# Shaping a minibinder against a VapC family toxin

Target, a type II toxin-antitoxin system VapC family toxin from Actinomycetes: MTALVIEASVLVSLWLDLGDSPTISRRLEGTTLHAADHLFVEAVNVLRRRRNTGHLDRAAAETAFAGVTAAPIRRWPFALVSERMRELGPDVSTCDPAYVARAERLRAPLLTRDVKLSRVPGMRCDIEIC

Starting binder, 71 residues: NEEWQREVLRRILKVGEELARRYLEEGDSLESIKKLVEDLAKKFFKIFRVSESFLEIFIKEIEKFLKKLAK

Computed backbone of the complex, before any changes:
């Protein structure tokens, strides 16, 4: 199985059937999933905002909270990549640099919904747009 | 492969039981709780491509858990 780094927006998209979630689910096949330490905090906050603005009912929100929490994703401490995160700051403004730094450290692709990230020079990992 | 699917089952059982306990404490019906937790597991297994035989195990474990809580 190969490593794949995902960010919170990808996980949320899978649970809420946003974008092309079947294709995303297929991309996860045969991978071990990895993320930055704060993945679940970010995902839960996105879900909370959608519930609070009327875009997600109570039952859907509760099942998404539970599903996100149970997701088989290895999370990695921020401290292990903090130096690389600081180096990335100026060029990686629209994506949390912790995910990029983790993907680089694992030598794994980063699956992201941020199209602009594919245009940033100096990346040391593959960027896959979904 | 089977070991990974058992780990996924264990994870979703843990959160499914916590969700069920909380909804029961809030006064929701057992029927609505069972549907909620079953829908959670169906989606979880679809996303992470876990076989349907594990979903059957999940459903049996949740029914057993709910009967225990209702007493």
């Amino acid at each position: 199985m190969t490593a794949l780094v995902i960010e919170a927006s990808v996980l949320v998209s899978l649970w809420l059937d946003l974008g092309d979630s079947p294709t995303i689910s297929r991309r996860l096949e045969g991978t071990t999933l990895h993320a930055a330490d704060h993945l679940f905090v970010e995902a839960v906050n996105v879900l909370r905002r959608r519930r609070n603005t009327g875009h997600l009912d109570r039952a859907a929100a509760e099942t998404a909270f539970a599903g996100v929490t149970a997701a088989p994703i290895r999370r990695w401490p921020f401290a292990l990549v903090s130096e690389r995160m600081r180096e990335l700051g100026p060029d990686v403004s629209t994506c949390d640099p912790a995910y990029v730094a983790r993907a680089e450290r694992l030598r794994a692709p980063l699956l992201t919904r941020d199209v602009k990230l594919s245009r940033v020079p100096g990346m040391r990992c593959d960027i896959e747009i979904c | 492969n089977e070991e990974w699917q058992r780990e996924v089952l264990r994870r979703i059982l843990k959160v499914g039981e916590e969700l069920a306990r909380r909804y029961l404490e809030e006064g929701d019906s057992l029927e609505s709780i069972k549907k909620l937790v079953e829908d959670l597991a169906k989606k979880f297994f679809k996303i992470f491509r876990v076989s349907e035989s594990f979903l059957e195990i999940f459903i049996k474990e949740i029914e057993k858990f709910l009967k225990k809580l209702a007493k």

The site is largely helical. The target offers a mostly nonpolar surface running from L14 and W15 across A66, G67 and A70 to P72, bordered by charged D17, E29, R58 and E62. The binder lays two helices against it. Every structure and outcome here comes from computation, and none from experiment.

## Helix 2 and its adjoining loop

The first step is F44Y, and the binder bearing it is predicted to outperform the starting design. F44 rests against the target's W15, G67, A70 and A71. Tyrosine keeps W15 and A70 and adds a hydrogen bond to the A70 backbone, which plausibly explains the gain. This becomes the current lead.

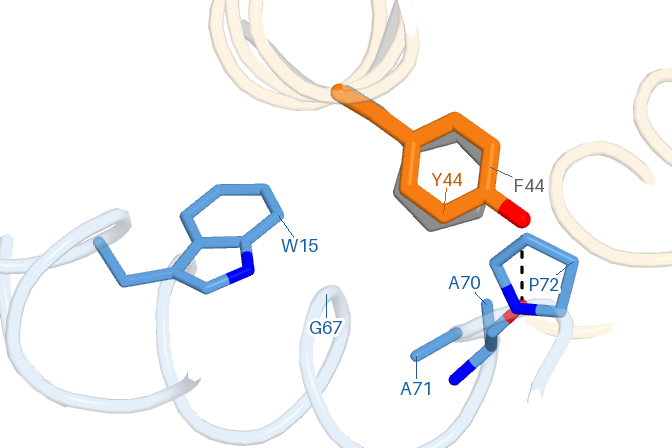
F44Y beside the target's W15, G67, A70, A71 and P72, with the old side chain gray, the new one orange and target residues blue. Throughout, dashed lines are the polar contacts of just the one model drawn; the discussion ignores those that don't recur across predictions.

Next, L36R with R49K is harmful to predicted binding. On helix 2, arginine gives up leucine's contact with the target's T63 and finds no lasting partner. In the loop, lysine still reaches the target's S25 and E29 but loses R26 and the salt bridge to E29. Either loss could be responsible, and neither change is kept.

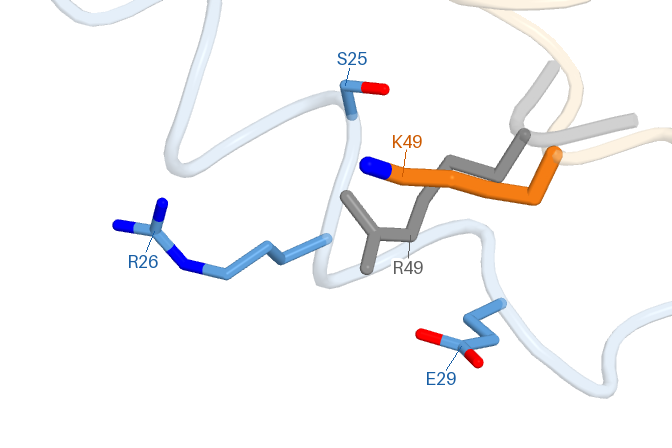
R49K with the target's S25, R26 and E29.

## The face around the target's T63

Y23F with L40F probably makes a better binder, the prediction says. On helix 1, Y23 touches only the target's E62, whereas phenylalanine also reaches A59 and T63. On helix 2, F40 keeps leucine's contacts with the target's W15, T63 and A66 and adds G67, where the absent side chain leaves room for a ring. Fuller packing is a likely reason, though the credit cannot be divided. Both changes join Y44 in the current lead.

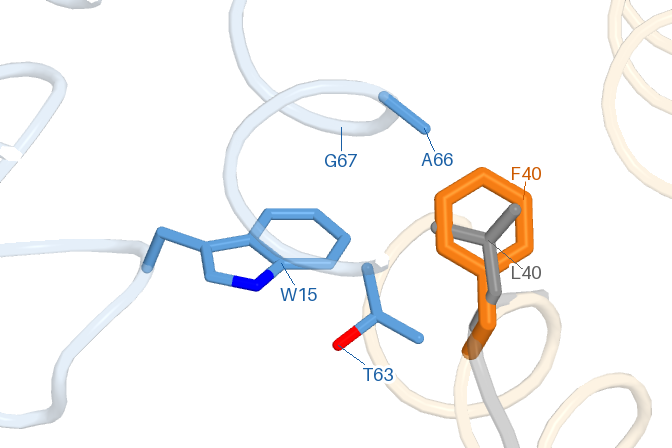
L40F with the target's W15, T63, A66 and G67.

The binder bearing L19V and R49G is predicted to underperform the current lead. L19, on helix 1, lies across the target's E62, T63 and A66, while the shorter valine only grazes A66. Glycine gives up R49's hold on the target's S25, R26 and E29. Two patches thin out together, and the lead stands.

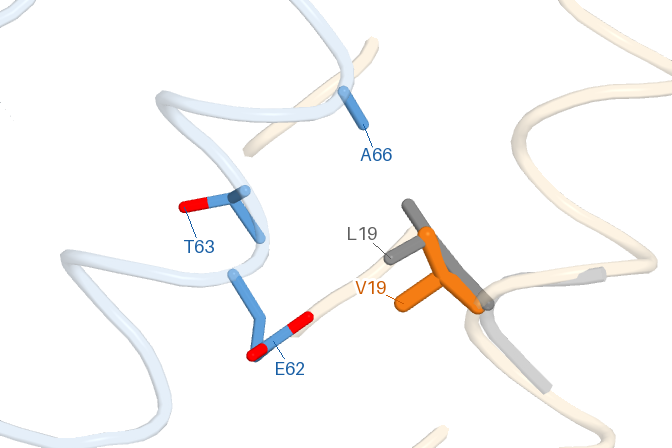
L19V with the target's E62, T63 and A66.

## Around the target's W15 and the charged rim

K43F with Y44M is very harmful to modelled binding. Phenylalanine still touches the target's W15 but cannot replace lysine's hydrogen bond to that residue's backbone or its salt bridge to D17. Methionine stays against the target's W15 and A70 but loses A71, P72 and the bond to the A70 backbone. Stripping polar anchors from adjacent positions on helix 2 may be the cost. The pair is dropped.

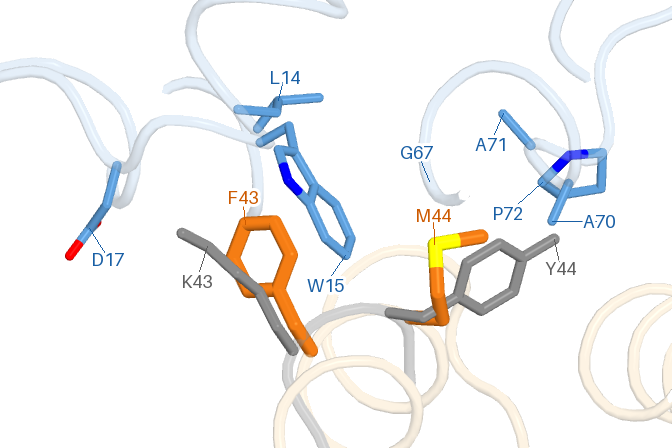
Y44M and K43F with the target's W15, D17, A70, A71 and P72.

E26F with K43G likely yields a weaker binder, as computed. On helix 1, phenylalanine removes a like-charge encounter with the target's E62, but also the salt bridge to R58. Glycine at 43 abandons the target's D17 and scarcely meets W15. Any relief of repulsion seems too small to offset these losses, and the lead is unchanged.

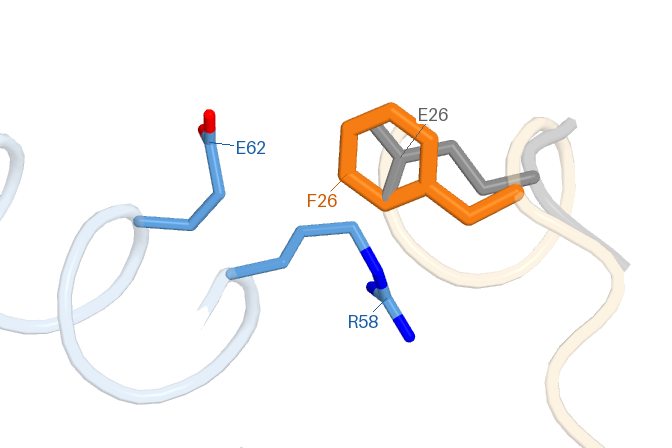
E26F with the target's R58 and E62.

## The end of helix 2

With I47K and F48M, the binder falls far behind the current lead in prediction. Lysine keeps isoleucine's contacts with the target's L14, W15 and S25, adding hydrogen bonds to S21 and the L14 backbone. It also pairs with the target's D17, though the binder's K43 loses that bridge. F48 sits in a hollow formed by the target's L11, L28, L33, A71 and P72, and methionine loses L11, L28 and L33 while picking up L14. The new polar contacts apparently do not compensate, and the pair is set aside.

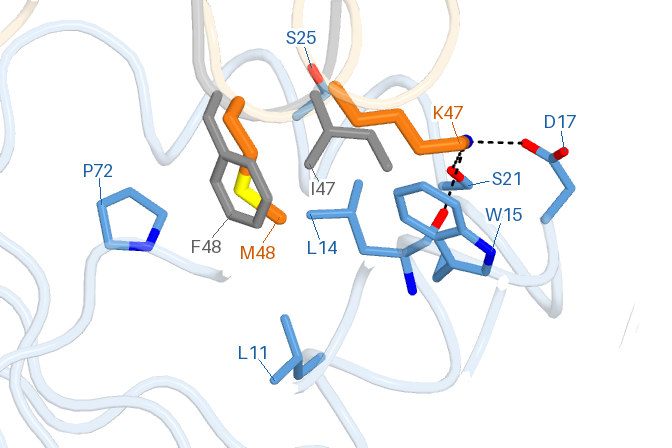
I47K and F48M with the target's L11, L14, W15, D17, S21, S25 and P72.

Combining F23L and I47W is expected to hurt binding badly. Leucine keeps the target's A59 and E62 but misses T63. Tryptophan lies against the target's L14, S21 and S25, giving up W15 and the backbone hydrogen bond to S25. It may be too bulky here, but this step cannot separate the two effects. Neither is retained.

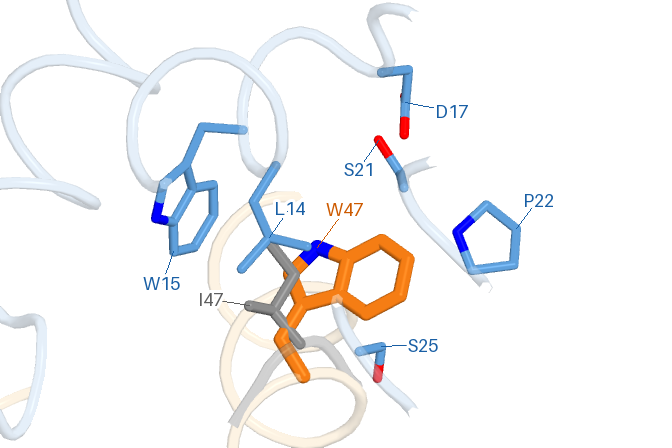
I47W with the target's L14, W15, D17, S21, P22 and S25.

## The central patch and the hollow beside P72

L19S alone probably gives a much poorer binder, according to the model. Serine holds none of leucine's contacts with the target's E62, T63 and A66, and the binder's F23 also slips off A59 and T63. That suggests L19 both covers the target and supports its neighbor, so leucine stays.

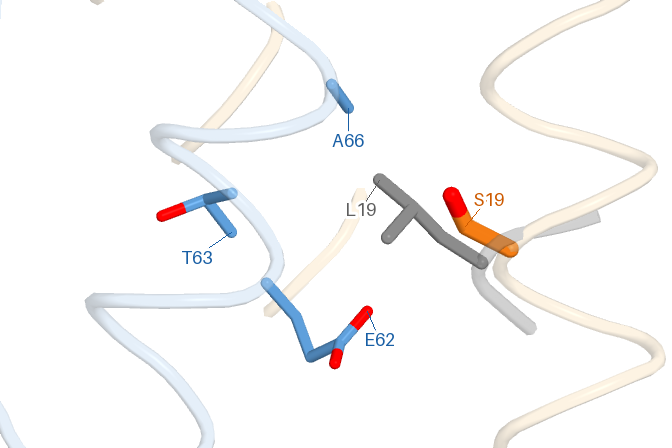
L19S with the target's E62, T63 and A66.

The binder bearing F40K is predicted to do far worse than the current lead. No reliable bound arrangement emerges, so there are no new contacts to read. Presumably a charge is poorly tolerated where the ring covers the target's W15, T63, A66 and G67. F40 remains.

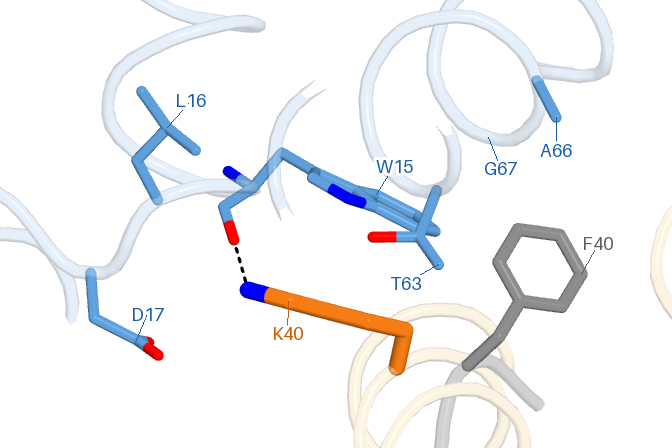
F40K with the target's W15, L16, D17, T63, A66 and G67.

For predicted binding, R22Q with F48V is strongly detrimental. On helix 1, glutamine trades arginine's salt bridge to the target's E62 for a hydrogen bond. Valine reaches only the target's P72, leaving the rest of the hollow vacant, and the binder's I47 loses its backbone bond to S25. The vacancy looks the larger loss, though both may count. The lead holds.

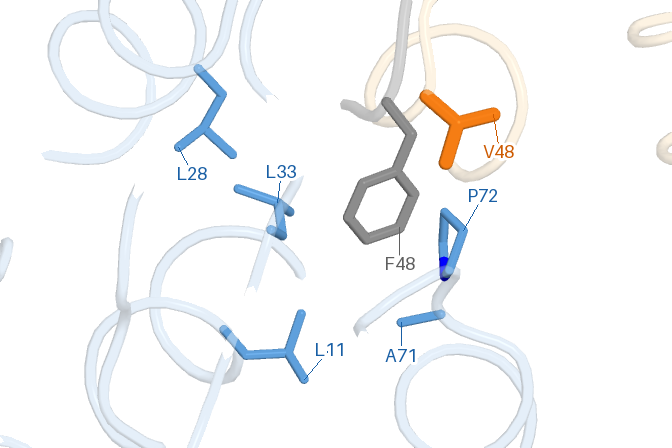
F48V with the target's L11, L28, L33, A71 and P72.

L19Y is likely a much weaker binder in the model. Tyrosine keeps the target's E62 and A66 but loses T63, and the binder's F23 again leaves A59 and T63. With smaller residues also faring poorly, position 19 appears to need leucine's particular size and shape. The change is discarded.

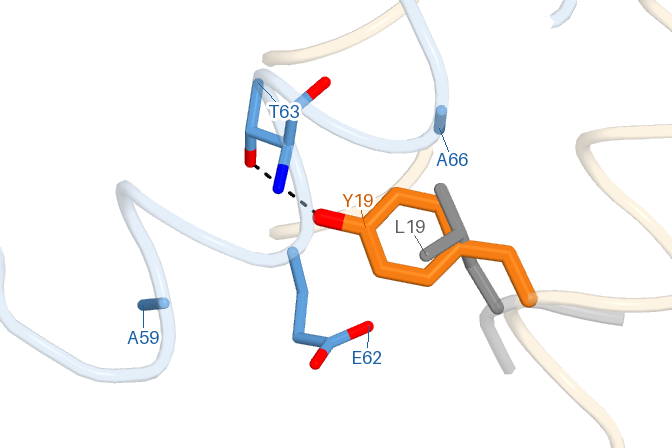
L19Y with the target's A59, E62, T63 and A66.

Carrying F48I alone, the binder trails the current lead by a wide predicted margin. Like valine, isoleucine touches only the target's P72, and the bond from the binder's I47 to the target's S25 disappears. Hydrophobicity seems insufficient without the ring's reach toward L11, L28 and L33 of the target. F48 stays.

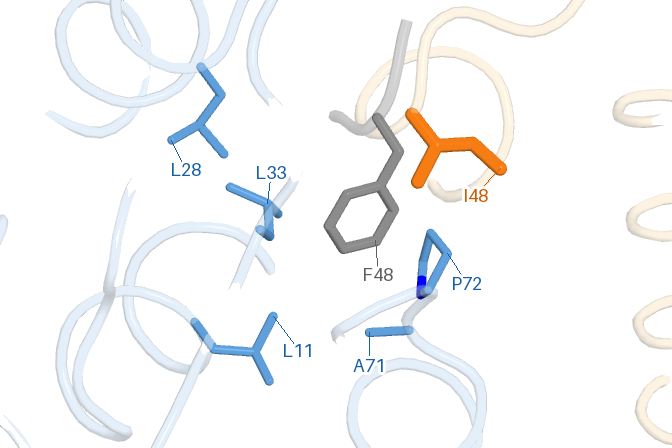
F48I with the target's L11, L28, L33, A71 and P72.

R22E with F40Y is computed to be very damaging to binding. Glutamate replaces the salt bridge to the target's E62 with a like-charge approach. Tyrosine retains all of F40's partners, so its contacts show no obvious fault. Repulsion is the simpler explanation, although a cost for burying the hydroxyl cannot be excluded. Neither change goes forward.

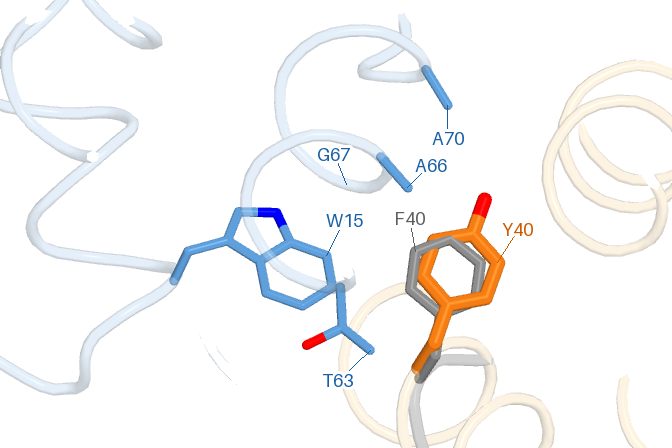
F40Y with the target's W15, T63, A66, G67 and A70.

F23V with F48D probably makes a far worse binder, as modelled. The complex cannot be placed with confidence. Valine would shorten the side chain covering the target's A59, E62 and T63, and aspartate would bring a charge into the nonpolar hollow, but both explanations are inferences. The lead is kept.

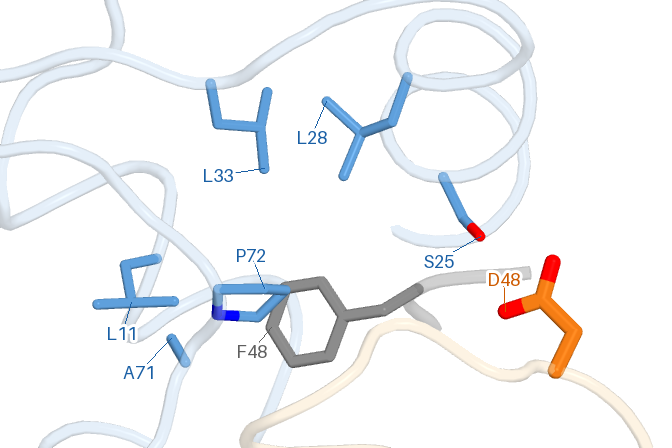
F48D, laid onto the earlier design's pose, with the target's L11, S25, L28, L33, A71 and P72.

The binder bearing I47F is predicted to underperform the current lead. The ring still meets the target's L14 and W15, but the backbone hydrogen bond to S25 goes, as does the contact between the binder's R49 and the target's R26. Extra bulk may nudge the end of the helix out of place, and isoleucine is retained.

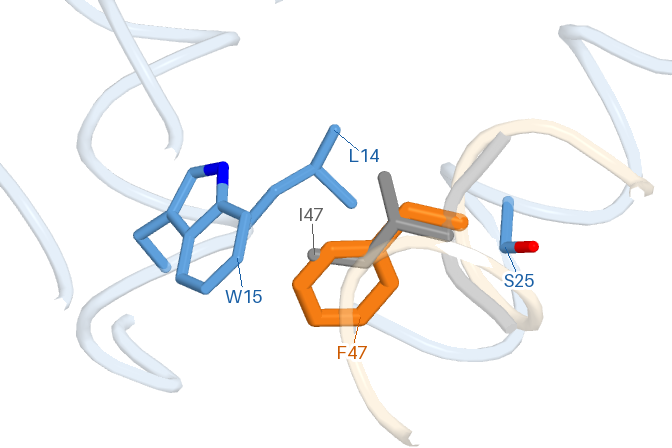
I47F with the target's L14, W15 and S25.

## The interface as a whole

The best design carries Y23F, L40F and F44Y, and is predicted to bind far better than the start, with a confidently modelled interface.

Its sequence: NEEWQREVLRRILKVGEELARRFLEEGDSLESIKKLVEDFAKKYFKIFRVSESFLEIFIKEIEKFLKKLAK

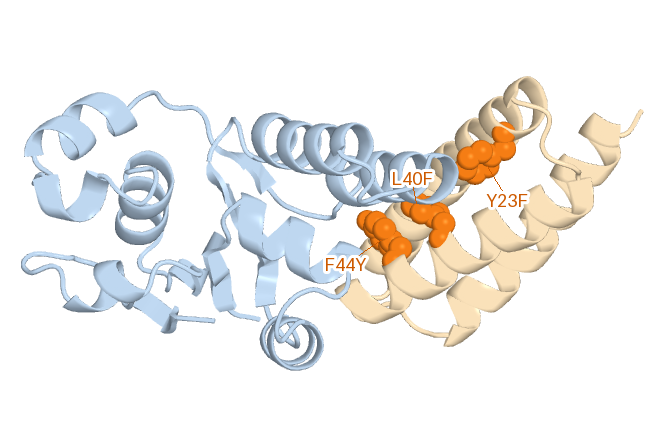
The final complex, with the target pale blue, the binder pale orange and the side chains that differ from the start as orange spheres.

The predictions favor a closely fitted nonpolar core. On helix 2, that means phenylalanine at 48 filling the hollow beside the target's P72, tyrosine at 44 bonding to the target's A70 backbone, and a compact isoleucine at 47 against the target's L14 and W15. Around the target's T63, they favor leucine at 19 and phenylalanines at 23 and 40, the latter two introduced only as a pair.

At the rim, they favor complementary charges: the binder's R22, E26, K43 and R49 facing the target's E62, R58, D17 and E29, respectively. This evidence is softer, because each was changed only alongside another residue.

The things to avoid, by these predictions, are a charge at 40, a smaller side chain at 48, either shrinking or enlarging 19, an aromatic ring at 47, and probably an acid at 22.